The surface this nanobody covered, on a STAS domain-containing protein from Streptomyces, was mostly loops: an acidic stretch, a nearby phenylalanine and part of the N-terminal segment, with some helix alongside. All structures and changes in binding described here came from prediction, and none from experiment.

Target sequence: MQMEQQVTVLQDKDGVRVIECAGEFDQDTLPPLKAATTEAAGDPALRRIVLDVSRVTFADSAMLNTLLMLLRSGRLVLAGPIPVQLDRLMEITQCRALFTTADSMEAARNRQQARPPQAALPAR

Starting nanobody, numbered sequentially along the chain: QVQLVESGGGLVQAGGSLRLSCAASGSISNIYKMGWYRQAPGKQRELVAAIYSGGSTIYADSVKGRFTISRDNAKNTVYLQMNSLKPGDTAVYYCNLKLRRDYYMDEYWGQGTQVTVSS

A model of the two together, with the target as the first chain:
Amino acid sequence: MQMEQQVTVLQDKDGVRVIECAGEFDQDTLPPLKAATTEAAGDPALRRIVLDVSRVTFADSAMLNTLLMLLRSGRLVLAGPIPVQLDRLMEITQCRALFTTADSMEAARNRQQARPPQAALPAR
Amino acid sequence: QVQLVESGGGLVQAGGSLRLSCAASGSISNIYKMGWYRQAPGKQRELVAAIYSGGSTIYADSVKGRFTISRDNAKNTVYLQMNSLKPGDTAVYYCNLKLRRDYYMDEYWGQGTQVTVSS
Repeated sequence: MQMEQQVTVLQDKDGVRVIECAGEFDQDTLPPLKAATTEAAGDPALRRIVLDVSRVTFADSAMLNTLLMLLRSGRLVLAGPIPVQLDRLMEITQCRALFTTADSMEAARNRQQARPPQAALPAR
Repeated sequence: QVQLVESGGGLVQAGGSLRLSCAASGSISNIYKMGWYRQAPGKQRELVAAIYSGGSTIYADSVKGRFTISRDNAKNTVYLQMNSLKPGDTAVYYCNLKLRRDYYMDEYWGQGTQVTVSS
């Protein structure tokens, strides 16, 4: 059985929506993710949006732009482990520190309010 | 350098079938995705089907259940089996190849093959 690209939206719990991603993300596969993230970002009842990226096998600049747009909601937590390829893309584009991350989906759901990422503030 | 050669297009009656082939030749390494896109007169080019290096596939909603994409890795060739063809499938079909590099992809397009479905 060949694994297909999938975006799965889990049932909300305690104001947290989890969106799970698997497979390759490029402009051909992004529409379901863009729909899910747009809906979540527009839902004022949510206090947190968890995007589980642990099964993403490839991400390009279009995927990264989608993540950056969702970041503007102020409620995004990326659940890892962050795949090596996505982590490198974030590092070379100098946006890794902009994201709040957690080591697992469960950790991301239970995460206390995180401080703003260091890269968005002048370092001292 | 990479070249893509499409074949298998033509004229067919509604309800009929065609099989498109796209053979990639040249310096091919690290294939990310091969696929088919189509463009009808006056319309934007649209995805038809694609197959990723890991074997996963994606289809446009308008062709699901009727078209099947498959791949022969030894020949760097992708196939599109088109069944139950409708006049709305009439378009130029283009093969596309994306090769994975560390931080970007090389992209190649075929010249296109005409598919015409008569009622």

At the start, the binder's Y32 (CDR1) and Y52 (CDR2) hydrogen-bonded to target D26, and its K33 formed salt bridges with target D26 and D28. Framework residues Y37 and L47 also met target D28, while CDR3 rested on target F58 and I92. Each variant was made from the best design so far, called the template.

## Variant 1: K33->N/G55->R

Predicted affinity fell with K33->N/G55->R. The lysine had paired with target D26 and D28, whereas G55 in CDR2 had no lasting contact. The variant could not be placed reliably on the target. Losing a positive charge between two carboxylates was a plausible cause, though the new arginine may have contributed.

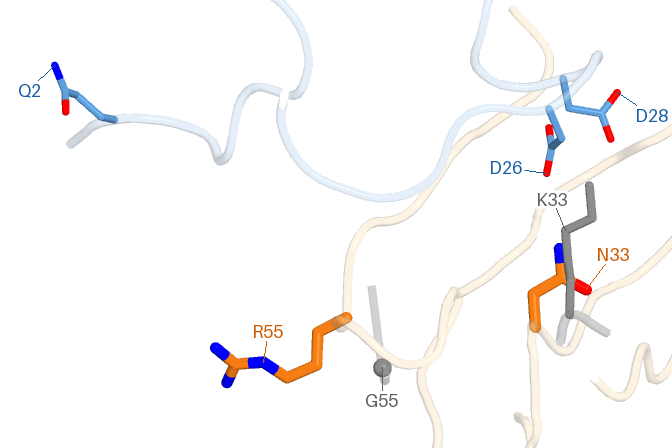
K33->N/G55->R with target Q2, D26 and D28, showing old side chains in gray, new ones in orange and target residues in blue. Throughout, dashed lines are the polar contacts of just the one model drawn; a bond that most other predictions lack is treated as absent in the text.

## Variant 2: Y32->N/T57->E

The pair Y32->N/T57->E was computed to be strongly unfavorable. Binder Y32 had lain against target E24, D26 and F58, and binder T57 had only grazed target E4. No dependable binding mode emerged, so the cost could have come from removing the ring, adding an acid near an acidic surface, or both.

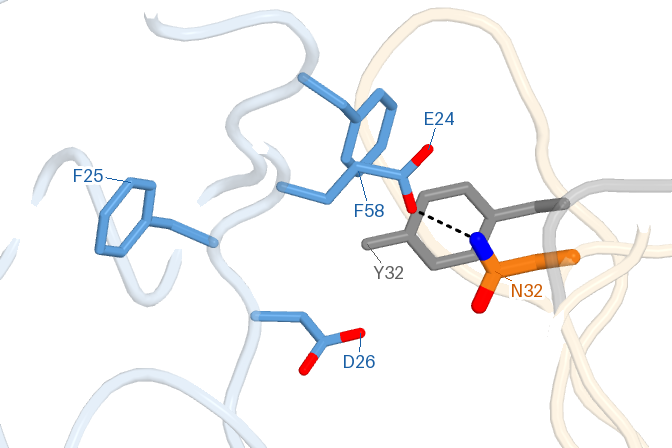
Y32->N beside target E24, F25, D26 and F58.

## Variant 3: Y32->F/K33->H

With Y32->F/K33->H in CDR1, predicted affinity was far lower, and the complex was left uncertain. Phenylalanine lacks tyrosine's hydrogen-bonding hydroxyl, and histidine is shorter than lysine and mostly neutral. Together the swaps probably weakened the polar hold on target D26 and D28.

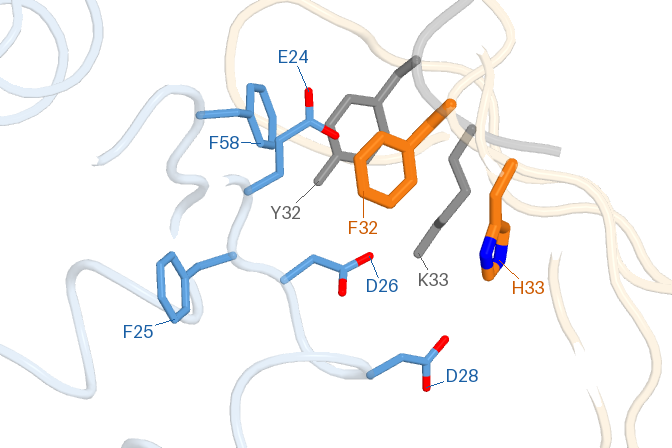
Y32->F/K33->H near target E24, D26, D28 and F58.

## Variant 4: Y32->E

On its own, Y32->E left predicted affinity about unchanged. Glutamate still touched target F58 but gave up the contacts with target E24 and D26, hydrogen bond included. The contacts did not explain why an acid was tolerated here, but the result suggested that the tyrosine was not indispensable. The template kept Y32.

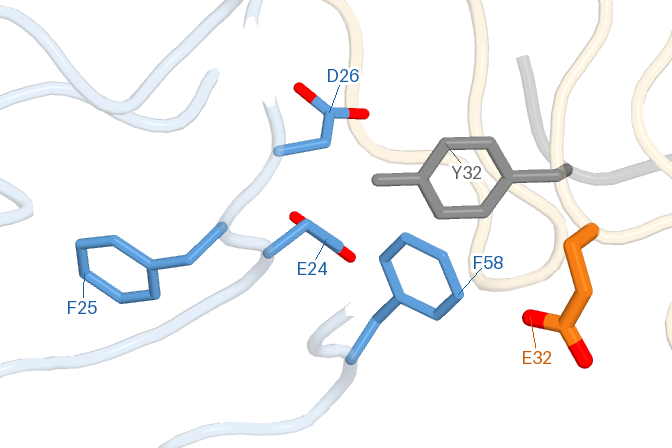
Y32->E with target E24, F25, D26 and F58.

## Variant 5: R100->I/Y103->F

The CDR3 swaps R100->I/Y103->F were computed to be roughly neutral and were not kept. Isoleucine leaned on target F58 as arginine had, and phenylalanine took over the tyrosine's contact with target I92. These contacts seemed to rely on nonpolar surface more than on the charge or the hydroxyl.

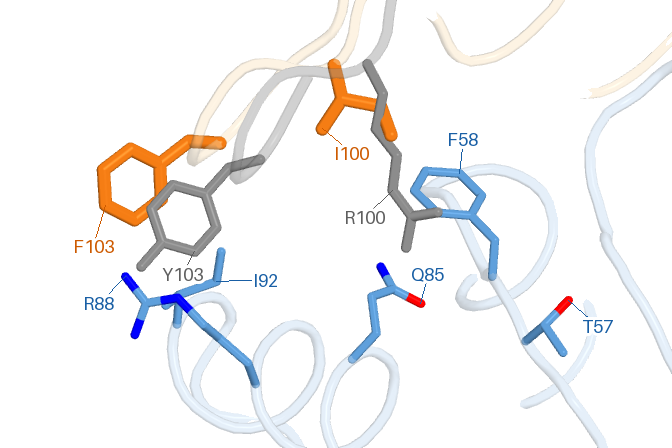
R100->I/Y103->F near target F58, Q85, R88 and I92.

## Variant 6: Y52->R/R100->Y

Y52->R/R100->Y was predicted to destabilize the complex greatly. Binder Y52 had nestled among target Q5, E24, D26 and T29, and binder R100 had touched target F58. The variant had no trustworthy placement. Arginine complements the acidic loop in charge but may have been a poor substitute for a flat ring, although the CDR3 swap could share the blame.

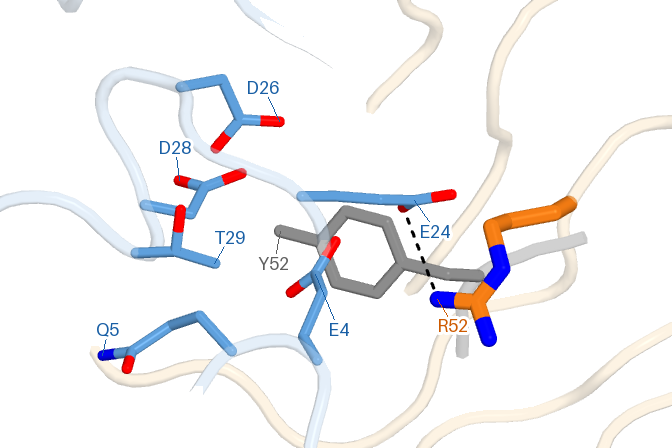
Y52->R among target Q5, E24, D26 and T29.

## Variant 7: Y52->E/I58->H

Predicted affinity fell sharply after Y52->E/I58->H in CDR2. The first swap put an acid where tyrosine had hydrogen-bonded to target D26, and the second put a polar ring where isoleucine had met target D28 and T29. Charge repulsion and lost packing were both plausible, but there was no reliable structure to check them against.

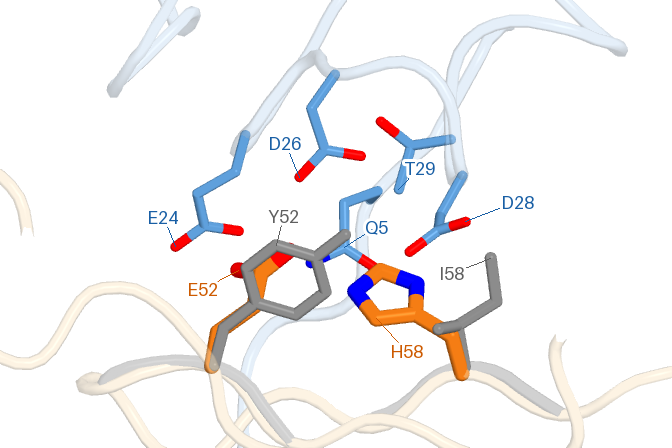
Y52->E/I58->H laid onto the earlier design's pose, with target Q5, E24, D26, D28 and T29.

## Variant 8: Y32->M/G54->N

By the score, Y32->M/G54->N was far inferior to the template. Methionine could not replace the tyrosine's hydrogen bond to target D26, and binder G54 had merely brushed target Q2. The new geometry was unresolved. Since glutamate had been tolerated at binder position 32, the lost bond alone was a weak explanation, and CDR2 may have needed glycine's backbone freedom.

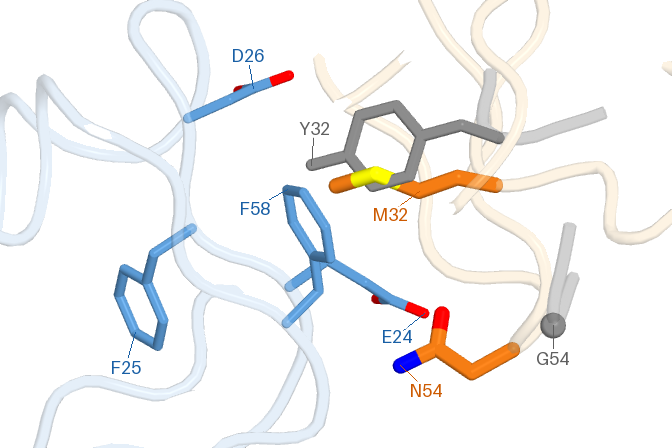
Y32->M/G54->N with target E24, F25, D26 and F58.

## Variant 9: T57->Y/Y104->L

Predicted affinity rose with T57->Y/Y104->L, which became the template. Where the CDR2 threonine had hardly reached target E4, the larger tyrosine lay against target Q2 and M3. Binder K64 also gained a salt bridge to target E4. Position 104 in CDR3 made no steady contact before or after, so better packing on the target's N-terminus was the likelier cause, although neither swap was tested alone.

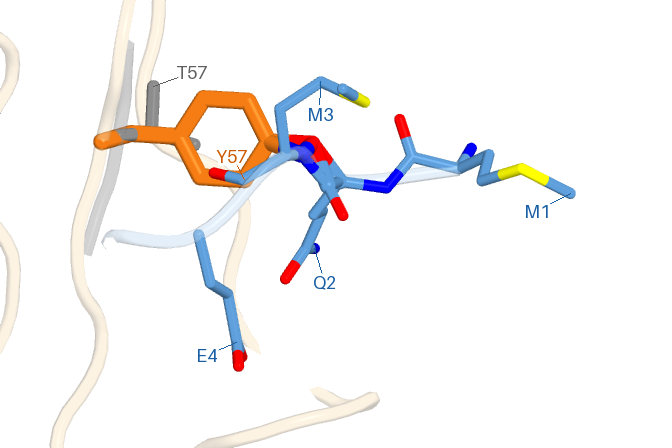
T57->Y alongside target M1, Q2, M3 and E4.

## Variant 10: Y59->T

The single swap Y59->T was computed to be favorable and was carried forward. Neither residue at this CDR2 position held a steady contact with the target, but contacts changed around it. Binder Y52 gained packing on target M3, and binder Y57 gained packing and a backbone-to-backbone hydrogen bond with target M1. Meanwhile, binder S56 lost a hydrogen bond to target E24, and the K64 salt bridge disappeared. The smaller, beta-branched residue may have helped CDR2 lie along the target's N-terminus.

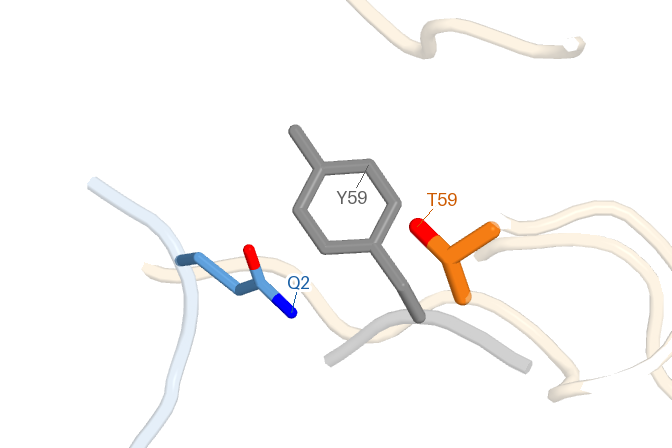
Y59->T with target Q2.

## Variant 11: Y32->S/Y52->R

Combining Y32->S/Y52->R gave a much lower predicted affinity. Both tyrosines had hydrogen-bonded to target D26 and covered its neighbors, and without them no convincing complex was found. As in variant 6, arginine at binder position 52 came with a large loss, again with a second swap obscuring its share.

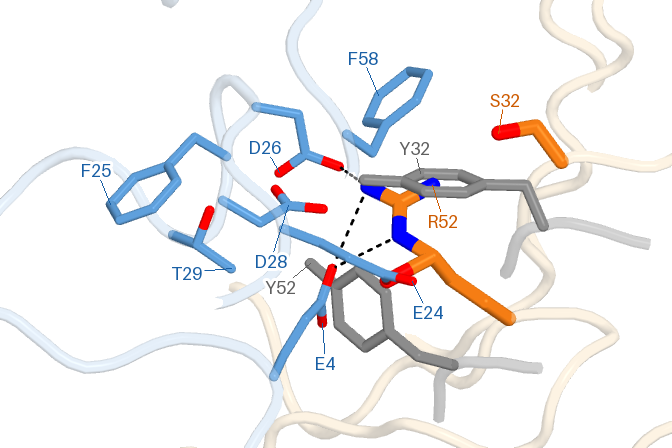
Y32->S/Y52->R around target E24, D26, T29 and F58.

## Variant 12: Y103->I/M105->L

In CDR3, Y103->I/M105->L was predicted to stabilize the complex substantially, and both swaps joined the template. Isoleucine kept the contacts that tyrosine had by then with target R88 and I92, and added packing and a backbone hydrogen bond to target Q85. Leucine replaced methionine against target F58, and binder D102 gained a salt bridge with target R88. Compact, branched side chains probably let the loop sit better against the helix, though the credit belonged to the pair.

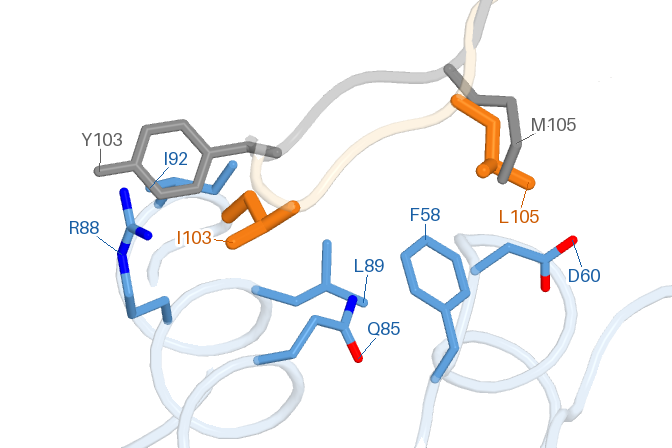
Y103->I/M105->L near target F58, Q85, R88, L89 and I92.

## Variant 13: Y57->T/I103->F

Y57->T/I103->F made predicted affinity fall steeply. Binder Y57 had packed against target M1 and Q2 and paired its backbone with those of target M1 and M3, whereas threonine only skimmed target E4. Phenylalanine at binder position 103 kept the backbone hydrogen bond to target Q85 and still touched R88 and I92, but no longer packed against Q85. Releasing the N-terminus looked like the larger change, though both could have mattered.

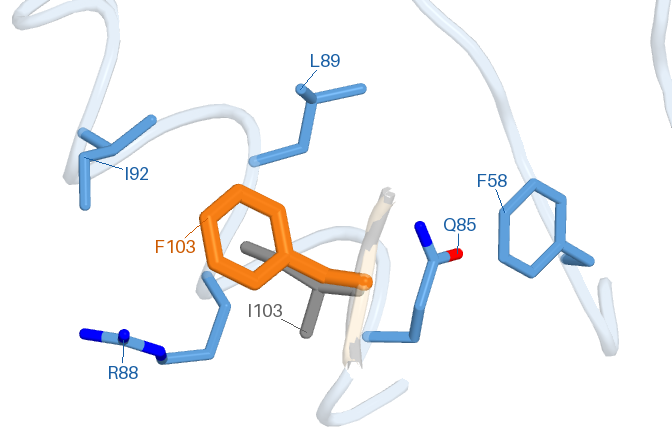
I103->F with target F58, Q85, R88, L89 and I92.

## Variant 14: I58->Y

The I58->Y variant was far inferior by the score. Isoleucine had rested on target T29, while tyrosine found no stable contact. Binder Y37 also lost its packing on target D28, and binder Y57 lost its backbone bond to target M1 and its packing on target Q2. The ring was probably too bulky for this spot and disturbed the neighboring contacts.

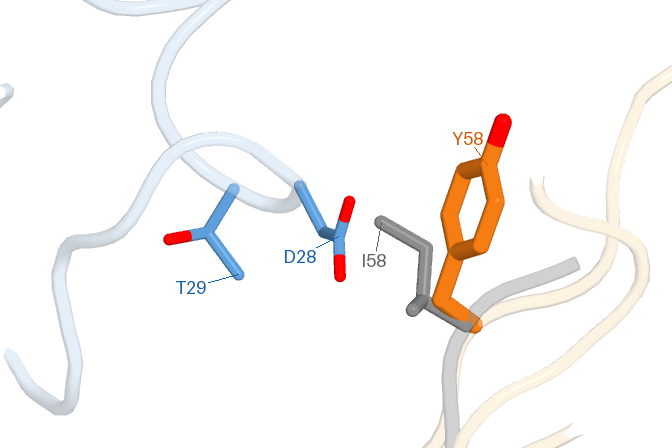
I58->Y next to target D28 and T29.

## Variant 15: G55->V

Predicted affinity held about level with G55->V, so the template kept glycine. Both residues made only glancing contact with target M1, suggesting that this part of CDR2 had room for a small hydrophobic side chain but offered it little to grip.

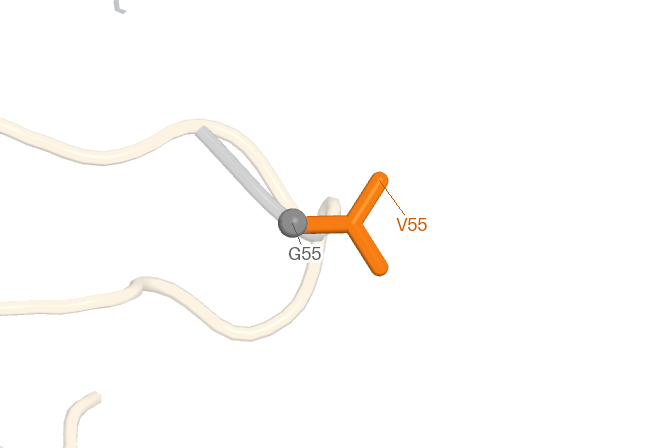
G55->V, with no target residue close enough to be drawn.

## The best design and what the predictions favored

The best design was variant 12, which carried T57->Y/Y59->T/Y103->I/Y104->L/M105->L. Its predicted affinity was far higher than that of the start, and its interface was modelled with confidence.

Final sequence: QVQLVESGGGLVQAGGSLRLSCAASGSISNIYKMGWYRQAPGKQRELVAAIYSGGSYITADSVKGRFTISRDNAKNTVYLQMNSLKPGDTAVYYCNLKLRRDILLDEYWGQGTQVTVSS

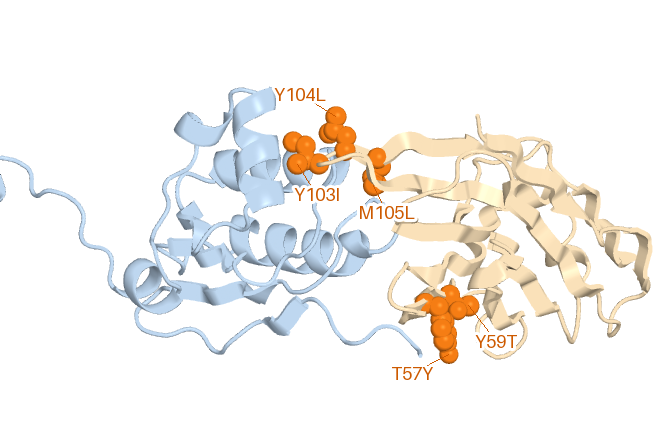
The whole final complex, with the target in pale blue, the binder in pale orange and side chains that differ from the start as orange spheres.

At the target's acidic loop, the predictions favored keeping a positive binder K33 between target D26 and D28, with hydrogen-bonding tyrosines at binder positions 32, 37 and 52. Every variant that replaced K33 or Y52 fared worse, although always with a second swap. Position 32 tolerated glutamate, and Y37 was never varied.

Along the target's N-terminus, they favored a CDR2 able to pair backbone with backbone, carrying tyrosine at 57 and the smaller threonine at 59, with a compact isoleucine at 58 against target T29. In CDR3, they favored branched aliphatic residues at 103 and 105, facing the helix around target I92 and target F58 respectively, with binder D102 opposite target R88. Binder positions 55 and 100 appeared more forgiving. The changes to avoid, by these predictions, were a bulky ring at binder position 58, undoing Y57 and I103 together, and combinations that stripped the lysine or the CDR2 tyrosine from the target's acidic loop.